# Mutating a minibinder against a nematode deaminase domain

The target is a CMP/dCMP-type deaminase domain-containing protein from Tylenchomorpha.

Target sequence: MTKLEDLSEFDQKMFNEAHNTAVRALECNEVPVGCVFVYKGEIIGRGHNDVNRMCNPTLHAEIVAVEDVTRWCESNKKDLNEVFSNCDVYVNLEPCCMCSSALYQLKVKRVIFGAPNERFGGMGSVMSNDDFKHTSTIRIIPNVDVERPIQLLRDFYKQENPFAPEEKRKTRNKLPAREGVE

Starting binder: MTREEKEELFKKVFPDAFEVYEKLKKKTGKLSPKERYLIDELFGYIQGLVDRIKNGNSFLINLFF

Computed backbone of the complex, before any changes:
Amino acid sequence: MTKLEDLSEFDQKMFNEAHNTAVRALECNEVPVGCVFVYKGEIIGRGHNDVNRMCNPTLHAEIVAVEDVTRWCESNKKDLNEVFSNCDVYVNLEPCCMCSSALYQLKVKRVIFGAPNERFGGMGSVMSNDDFKHTSTIRIIPNVDVERPIQLLRDFYKQENPFAPEEKRKTRNKLPAREGVE
Amino acid sequence: MTREEKEELFKKVFPDAFEVYEKLKKKTGKLSPKERYLIDELFGYIQGLVDRIKNGNSFLINLFF
């Protein structure tokens, strides 16, 4: 496991930005996943889970952040492929298979992720770089600062009605709108 | 859209995730509980992608096509 302080000072700052973005998701009653895209030392895209608000299971933090990057590219008249291929991605939870597929297709430069997503993760848990049919150049730095993301997930599930039957709470964790550890 | 048309769209946008979905789909009748949750999650993504497009959000299509 990689501790946060083992990263460069800049990478620590950017991972903390992803963490802080995840905290905002928690405050909005969303699965607390946050993501930032960094290009040439600048955050150019940011997002947290928006699944519950939008009633759509594709609105994971990474997809929201990708859309933010595309808006940045349009506003700055930058080529999408050039920008994404030079992005470092910081996210507090291992990207799911859907988001991993997107990041591999975009050919992002590097992904730094926090807690493993054992049930749905596409970067080591359910599938990995070697499982995809096309060559990937993404450098993956996994399992950075695992404790804080896990605590955020615990805090999220405590916000559910504590008097609800246990069976009911477990069923809600099966919904495609939710990411992370049960 | 037919199920096949939805799946083809998902394959074009998220090909690696679609490959996982296809492997699990072909294993019907023998899926573990974890595999069942995963295939249900992936099907949710297929429907969610279609719903975004029906609501006028084409950014994923424009990005990957």

Every structure and outcome here reflects a computed view of the interface, and none was measured in a laboratory.

1. What is the predicted binding outcome of the binder mutations p.Phe14Tyr/p.Asp16Phe? A large reduction. Binder Phe14 normally sits against target Ile63, Met98, Ser101 and Ala102, while binder Asp16 hydrogen-bonds to target Ser101 and His134. The variant cannot be placed reliably. Burying a hydroxyl or removing the carboxylate could each be responsible.

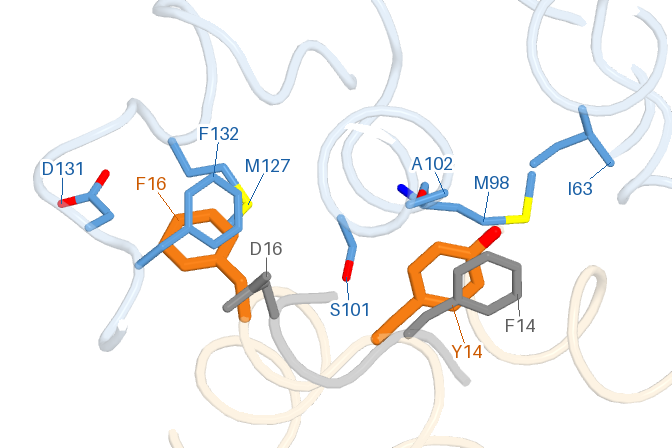
Mutations p.Phe14Tyr/p.Asp16Phe on the earlier pose, with old side chains gray, new ones orange and target residues, including Met98, Ser101 and Phe132, blue. These views use one predicted model apiece and draw its polar contacts as dashes; a bond that most other predictions lack is treated as absent in the text.

2. Is p.Asp16Lys/p.Leu38Phe predicted to be a better binder, a worse binder, or equivalent? A far worse binder, with no dependable binding position. Lysine cannot accept hydrogen bonds as the aspartate side chain does, and phenylalanine may crowd target Phe120 and Val126, where binder Leu38 rested.

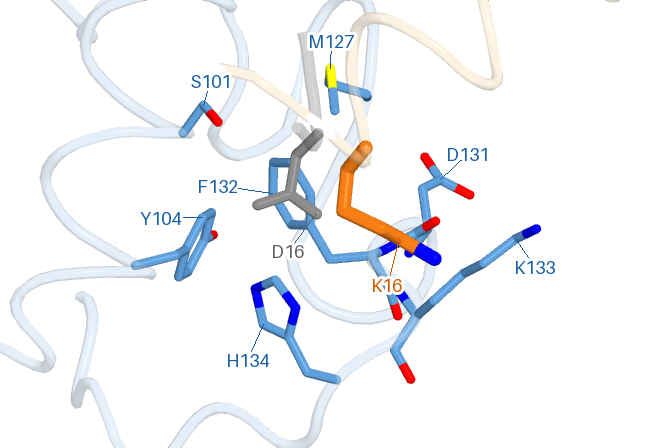
Mutation p.Asp16Lys on the earlier pose, near target Ser101, Phe132 and His134.

3. Is the p.Phe14Val variant expected to bind more strongly or more weakly than the best design so far? Much more weakly, and its placement is uncertain. Valine keeps this binder loop position hydrophobic but is probably too short to span target Ile63, Met98 and Ala102.

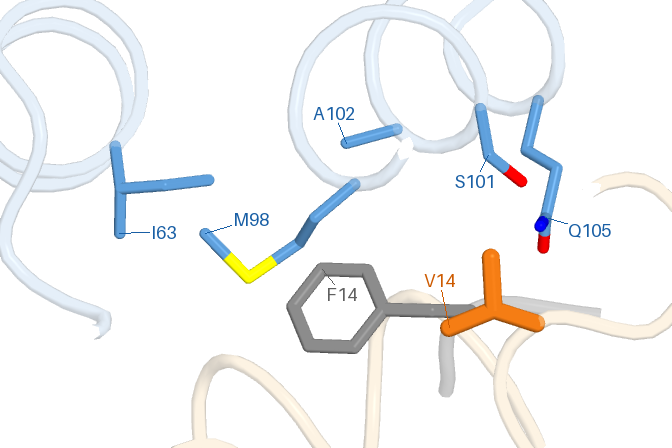
Mutation p.Phe14Val beside target Ile63, Met98 and Ala102.

4. What does p.Ala17Pro do to predicted binding? It reduces it sharply. Ala17, in binder helix 2, lay against target Cys97, and no convincing complex emerges with proline. Lacking a backbone amide hydrogen, proline may distort this closely fitted segment.

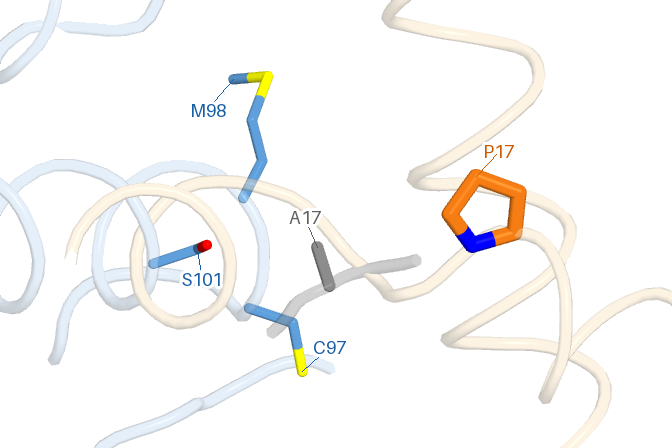
Mutation p.Ala17Pro on the earlier pose, near target Cys97, Met98 and Ser101.

5. How does p.Glu41Trp fare in prediction: better, worse, or equivalent? Far worse. Tryptophan in binder helix 3 still touches target Phe120, as glutamate did, but the binder shifts and its Phe14 loses target Ile63. The bulky ring seems to fit only at the expense of packing elsewhere.

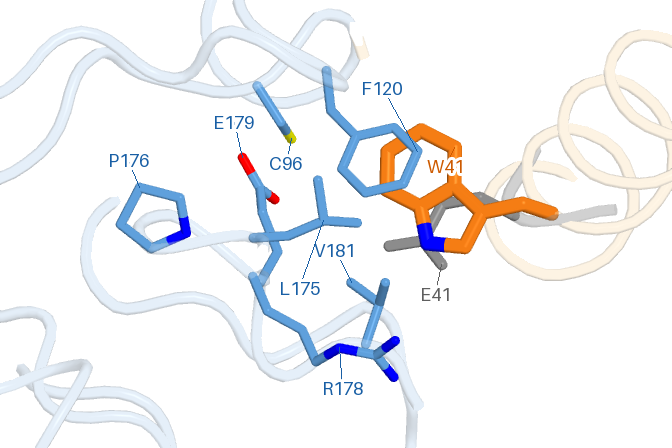
Mutation p.Glu41Trp beside target Cys96, Phe120 and Leu175.

6. Is p.Ala17Ser/p.Arg52Lys a stronger or weaker predicted binder than the best design so far? Much weaker, with no settled placement. Arg52, in binder helix 3, hydrogen-bonded to target Thr58 and formed a salt bridge with target Glu67. Lysine keeps the charge but may not bridge both, while serine brings polarity beside target Cys97. Either could be at fault.

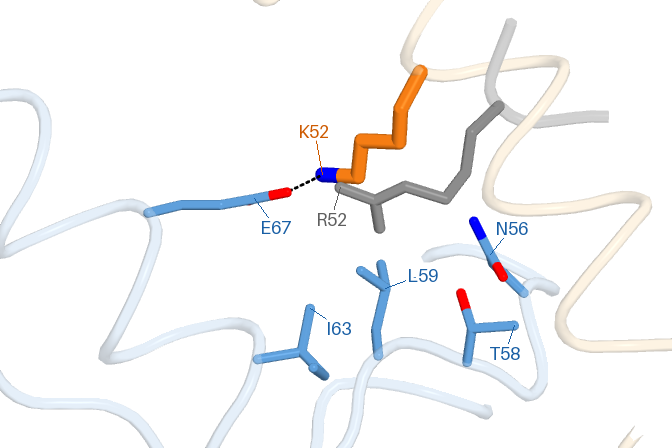
Mutation p.Arg52Lys beside target Thr58 and Glu67.

7. What is the computed binding outcome of p.Glu41Gln? No meaningful shift, so the mutation is not kept. Glutamine lies against target Phe120 just as glutamate does. Together with round 5, this suggests that size matters more than charge here.

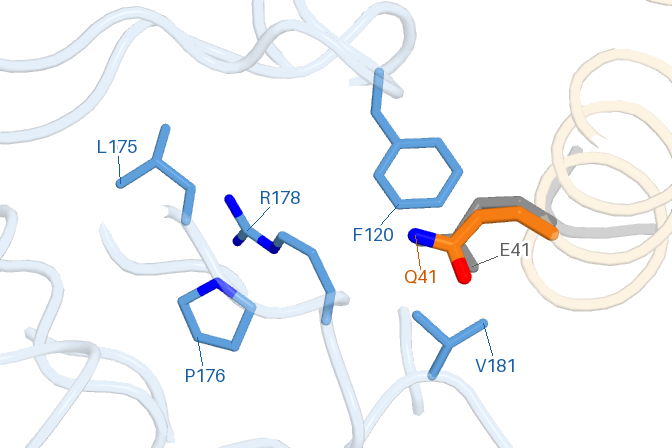
Mutation p.Glu41Gln beside target Phe120 and Leu175.

8. Is p.Arg52Pro/p.Phe59Ile modelled as better, worse, or equivalent? Far worse, and the complex is poorly defined. Proline removes the side chain that held target Thr58 and Glu67 and may kink binder helix 3. In helix 4, isoleucine replaces a ring that covered target Val66 and Glu67.

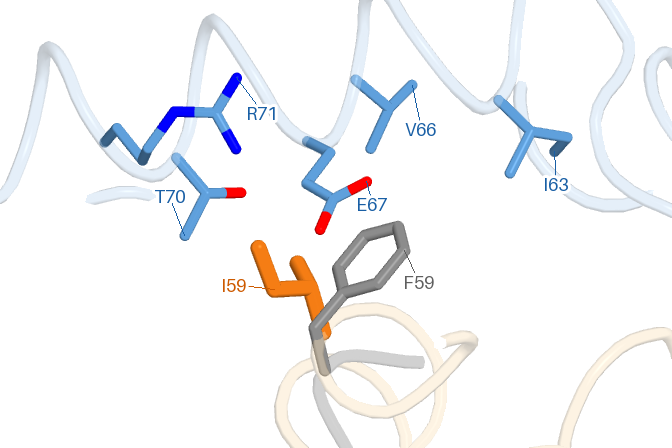
Mutation p.Phe59Ile beside target Val66, Glu67 and Thr70.

9. Does p.Gly48Ala strengthen or weaken predicted binding? It weakens it greatly. The backbone hydrogen bond to target Asn56 survives and alanine now touches target Pro57, but binder Tyr45 loses target Cys96. Although binder Asp16 and Arg52 also gain contacts, even a methyl group may keep helix 3 from seating closely.

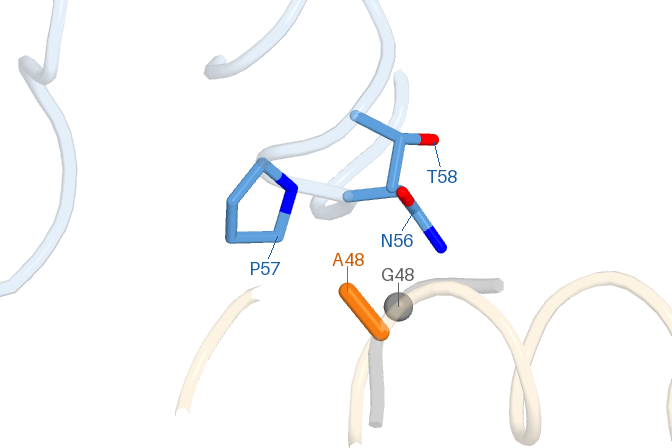
Mutation p.Gly48Ala beside target Asn56, Pro57 and Thr58.

10. What change in binding is expected from p.Phe14Met/p.Arg52Ile? A large reduction, with no trustworthy arrangement of the two chains. Flexible methionine may replace the flat ring against target Met98 poorly, and isoleucine cannot make arginine's polar links to target Thr58 and Glu67. Their effects cannot be separated.

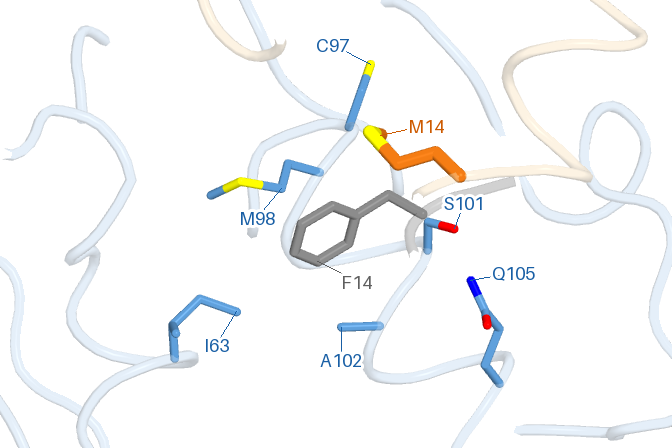
Mutation p.Phe14Met beside target Ile63, Met98 and Ala102.

11. Is p.Asp16Glu/p.Leu38Tyr a better, worse, or equivalent predicted binder? A far worse one, whose position is unresolved. Glutamate preserves the charge but may overshoot the hydrogen-bonding geometry at target Ser101. Tyrosine, like phenylalanine in round 2, may be too large beside target Phe120 and Val126.

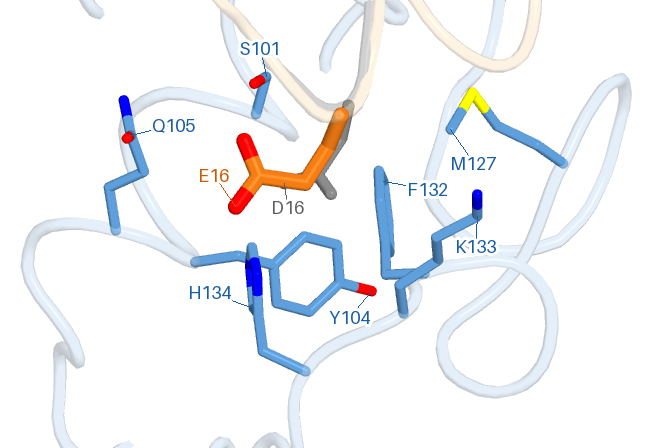
Mutation p.Asp16Glu on the earlier pose, near target Ser101 and His134.

12. Is p.Asp16Ile/p.Phe59Met expected to be stronger or weaker than the best design so far? Much weaker, without a reliable fit. Isoleucine cannot reproduce the side-chain hydrogen bonds to target Ser101 and His134. That is a plausible cause, though methionine also replaces the ring against target Val66 and Glu67.

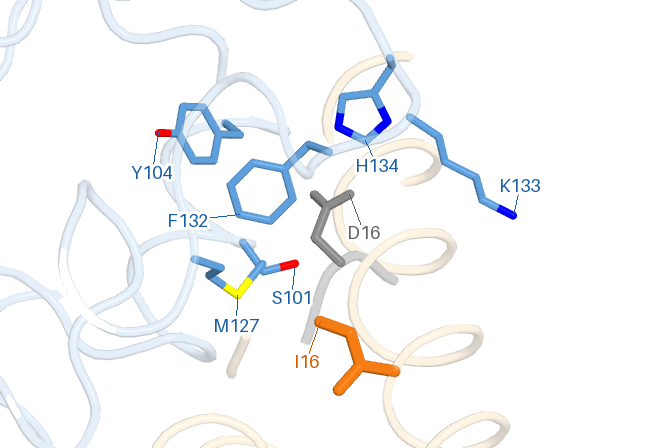
Mutation p.Asp16Ile on the earlier pose, near target Ser101, Phe132 and His134.

13. What is the modelled binding outcome of p.Gly48Ser? A large reduction, leaving the binder's placement in doubt. Glycine brought the backbone within hydrogen-bonding reach of target Asn56. Since serine and alanine both fare badly, the likely problem is lack of room for a side chain.

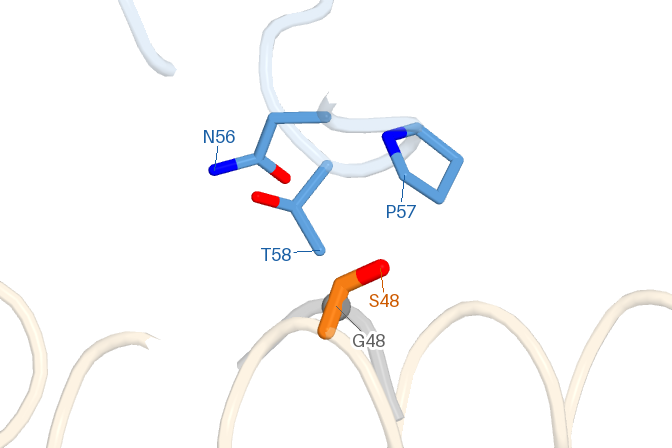
Mutation p.Gly48Ser beside target Asn56, Pro57 and Thr58.

14. Does p.Tyr45Arg give a better, worse, or equivalent binder in prediction? A far worse one, with no clear docking position. Tyr45, in binder helix 3, rested on target Pro57, His60, Cys96 and Met98. A long, positive side chain probably suits this largely uncharged patch poorly.

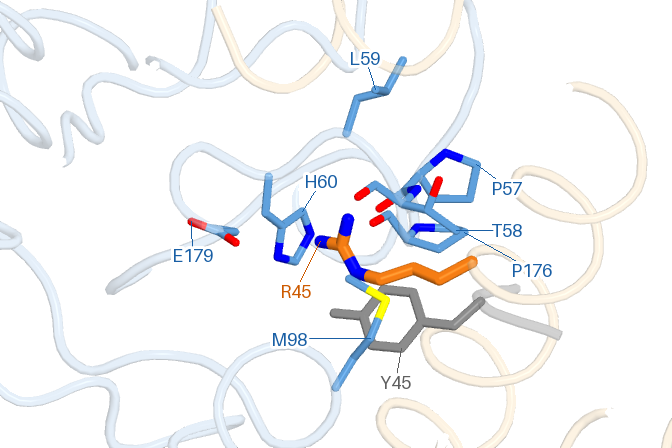
Mutation p.Tyr45Arg on the earlier pose, near target Pro57, His60 and Met98.

15. Is p.Gly44Ser a stronger or weaker predicted binder than the best design so far? Stronger, and it is carried forward. Gly44, in binder helix 3, only grazed target Pro57, whereas serine settles against it. Unlike binder position 48, one turn away, this site appears to have a gap that a small side chain can fill.

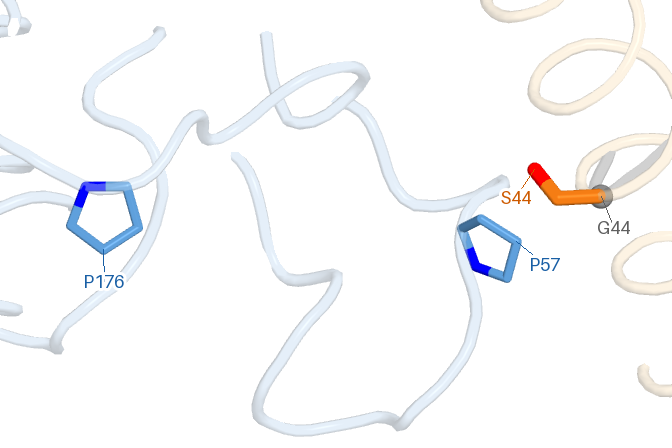
Mutation p.Gly44Ser beside target Pro57 and Pro176.

16. What happens to predicted binding when p.Lys23Tyr is added? It falls steeply. Neither residue at this helix 2 position contacts the target consistently, so local contacts do not explain the result. Elsewhere, binder Leu60 gains target Ile63, but binder Phe14 and Leu38 lose target Ala102 and Val126 respectively, and binder Arg52 loses its hydrogen bond to target Thr58.

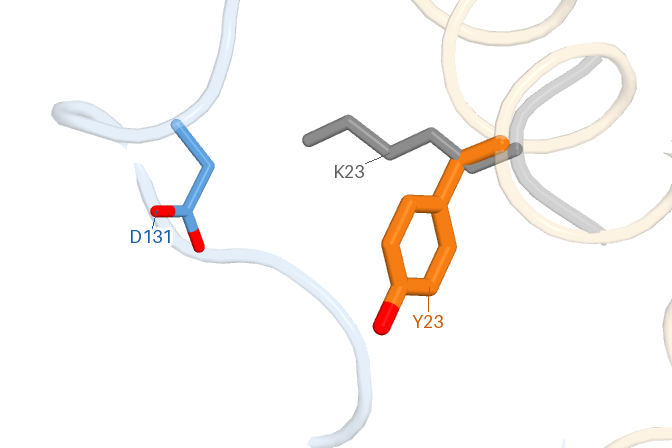
Mutation p.Lys23Tyr with target Asp131.

17. Is p.Tyr45Gln/p.Phe59Met predicted to be better, worse, or equivalent? Better, and both mutations are kept alongside Ser44. Binder Gln45 retains target Pro57 and Met98 but gives up His60 and Cys96, while binder Met59 retains target Glu67 and Thr70 but leaves Val66. The binder shifts, bringing its Leu60 onto target Ile63. Flexible, neutral side chains may allow better seating, though neither mutation can be credited alone.

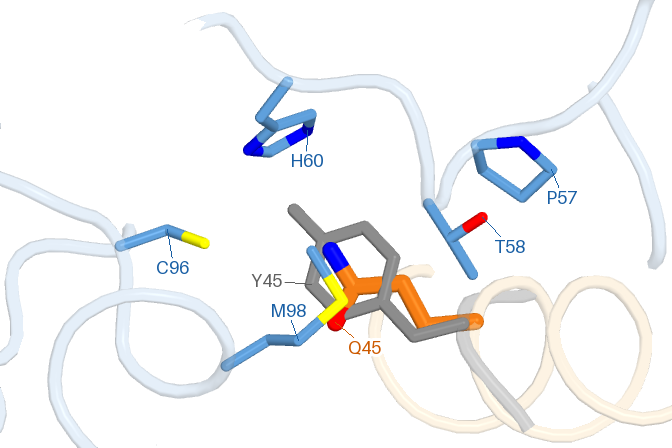
Mutation p.Tyr45Gln near target Pro57, His60 and Met98, with the earlier binder laid onto the variant's pose.

18. Is p.Gln47Leu/p.Arg52Leu expected to bind more strongly or more weakly than the best design so far? Much more weakly, with no credible placement. Binder Gln47 had no lasting target contact, so losing arginine's links to target Thr58 and Glu67 is the likelier cause, although that is not tested separately.

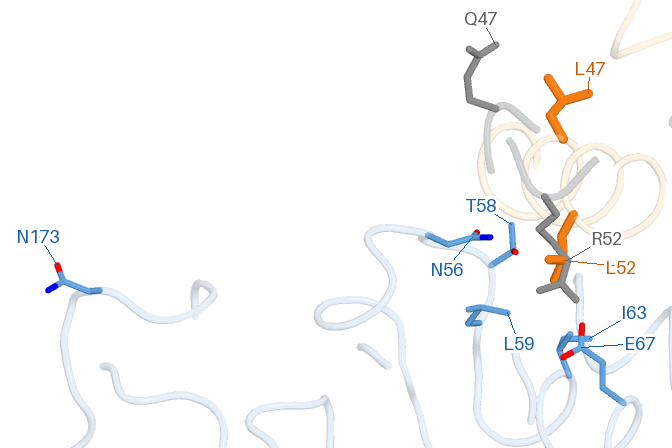
Mutations p.Gln47Leu/p.Arg52Leu with target Asn56, Thr58 and Glu67.

The best design overall carries p.Gly44Ser/p.Tyr45Gln/p.Phe59Met. It is predicted to bind better than the starting design, and its interface is modelled with confidence.

Final binder: MTREEKEELFKKVFPDAFEVYEKLKKKTGKLSPKERYLIDELFSQIQGLVDRIKNGNSMLINLFF

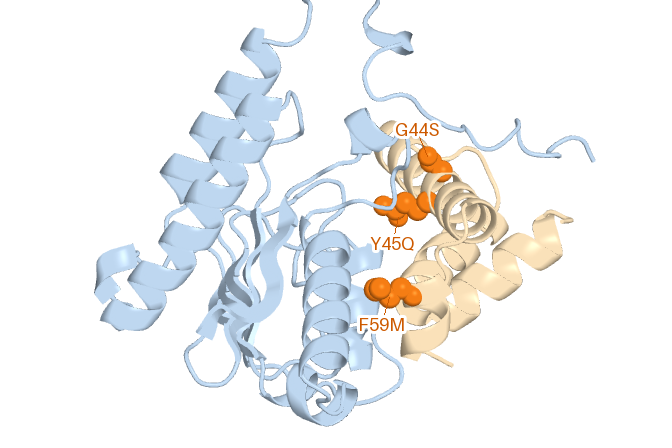
The final complex, with the target pale blue, the binder pale orange and side chains that differ from the start as orange spheres.

The predictions favor keeping binder Phe14 against target Ile63, Met98, Ser101 and Ala102, and binder Ala17 against target Cys97. They also favor two polar anchors: binder Asp16 at target Ser101, and binder Arg52 at target Thr58 and Glu67. Those two, like binder Leu38 against target Phe120 and Val126, were only changed alongside other residues, so their individual importance is inferred.

Along binder helix 3, fit appears to matter more than added contact. The favored residues are glutamate or glutamine at 41, a small serine at 44 against target Pro57, and glycine at 48 beside target Asn56. Glutamine at 45 is favored when paired with methionine at 59 in helix 4. The changes to avoid in the binder, by these predictions, are shrinking Phe14 to valine, proline at 17, tyrosine at 23, tryptophan at 41, arginine at 45 and even a small side chain at 48.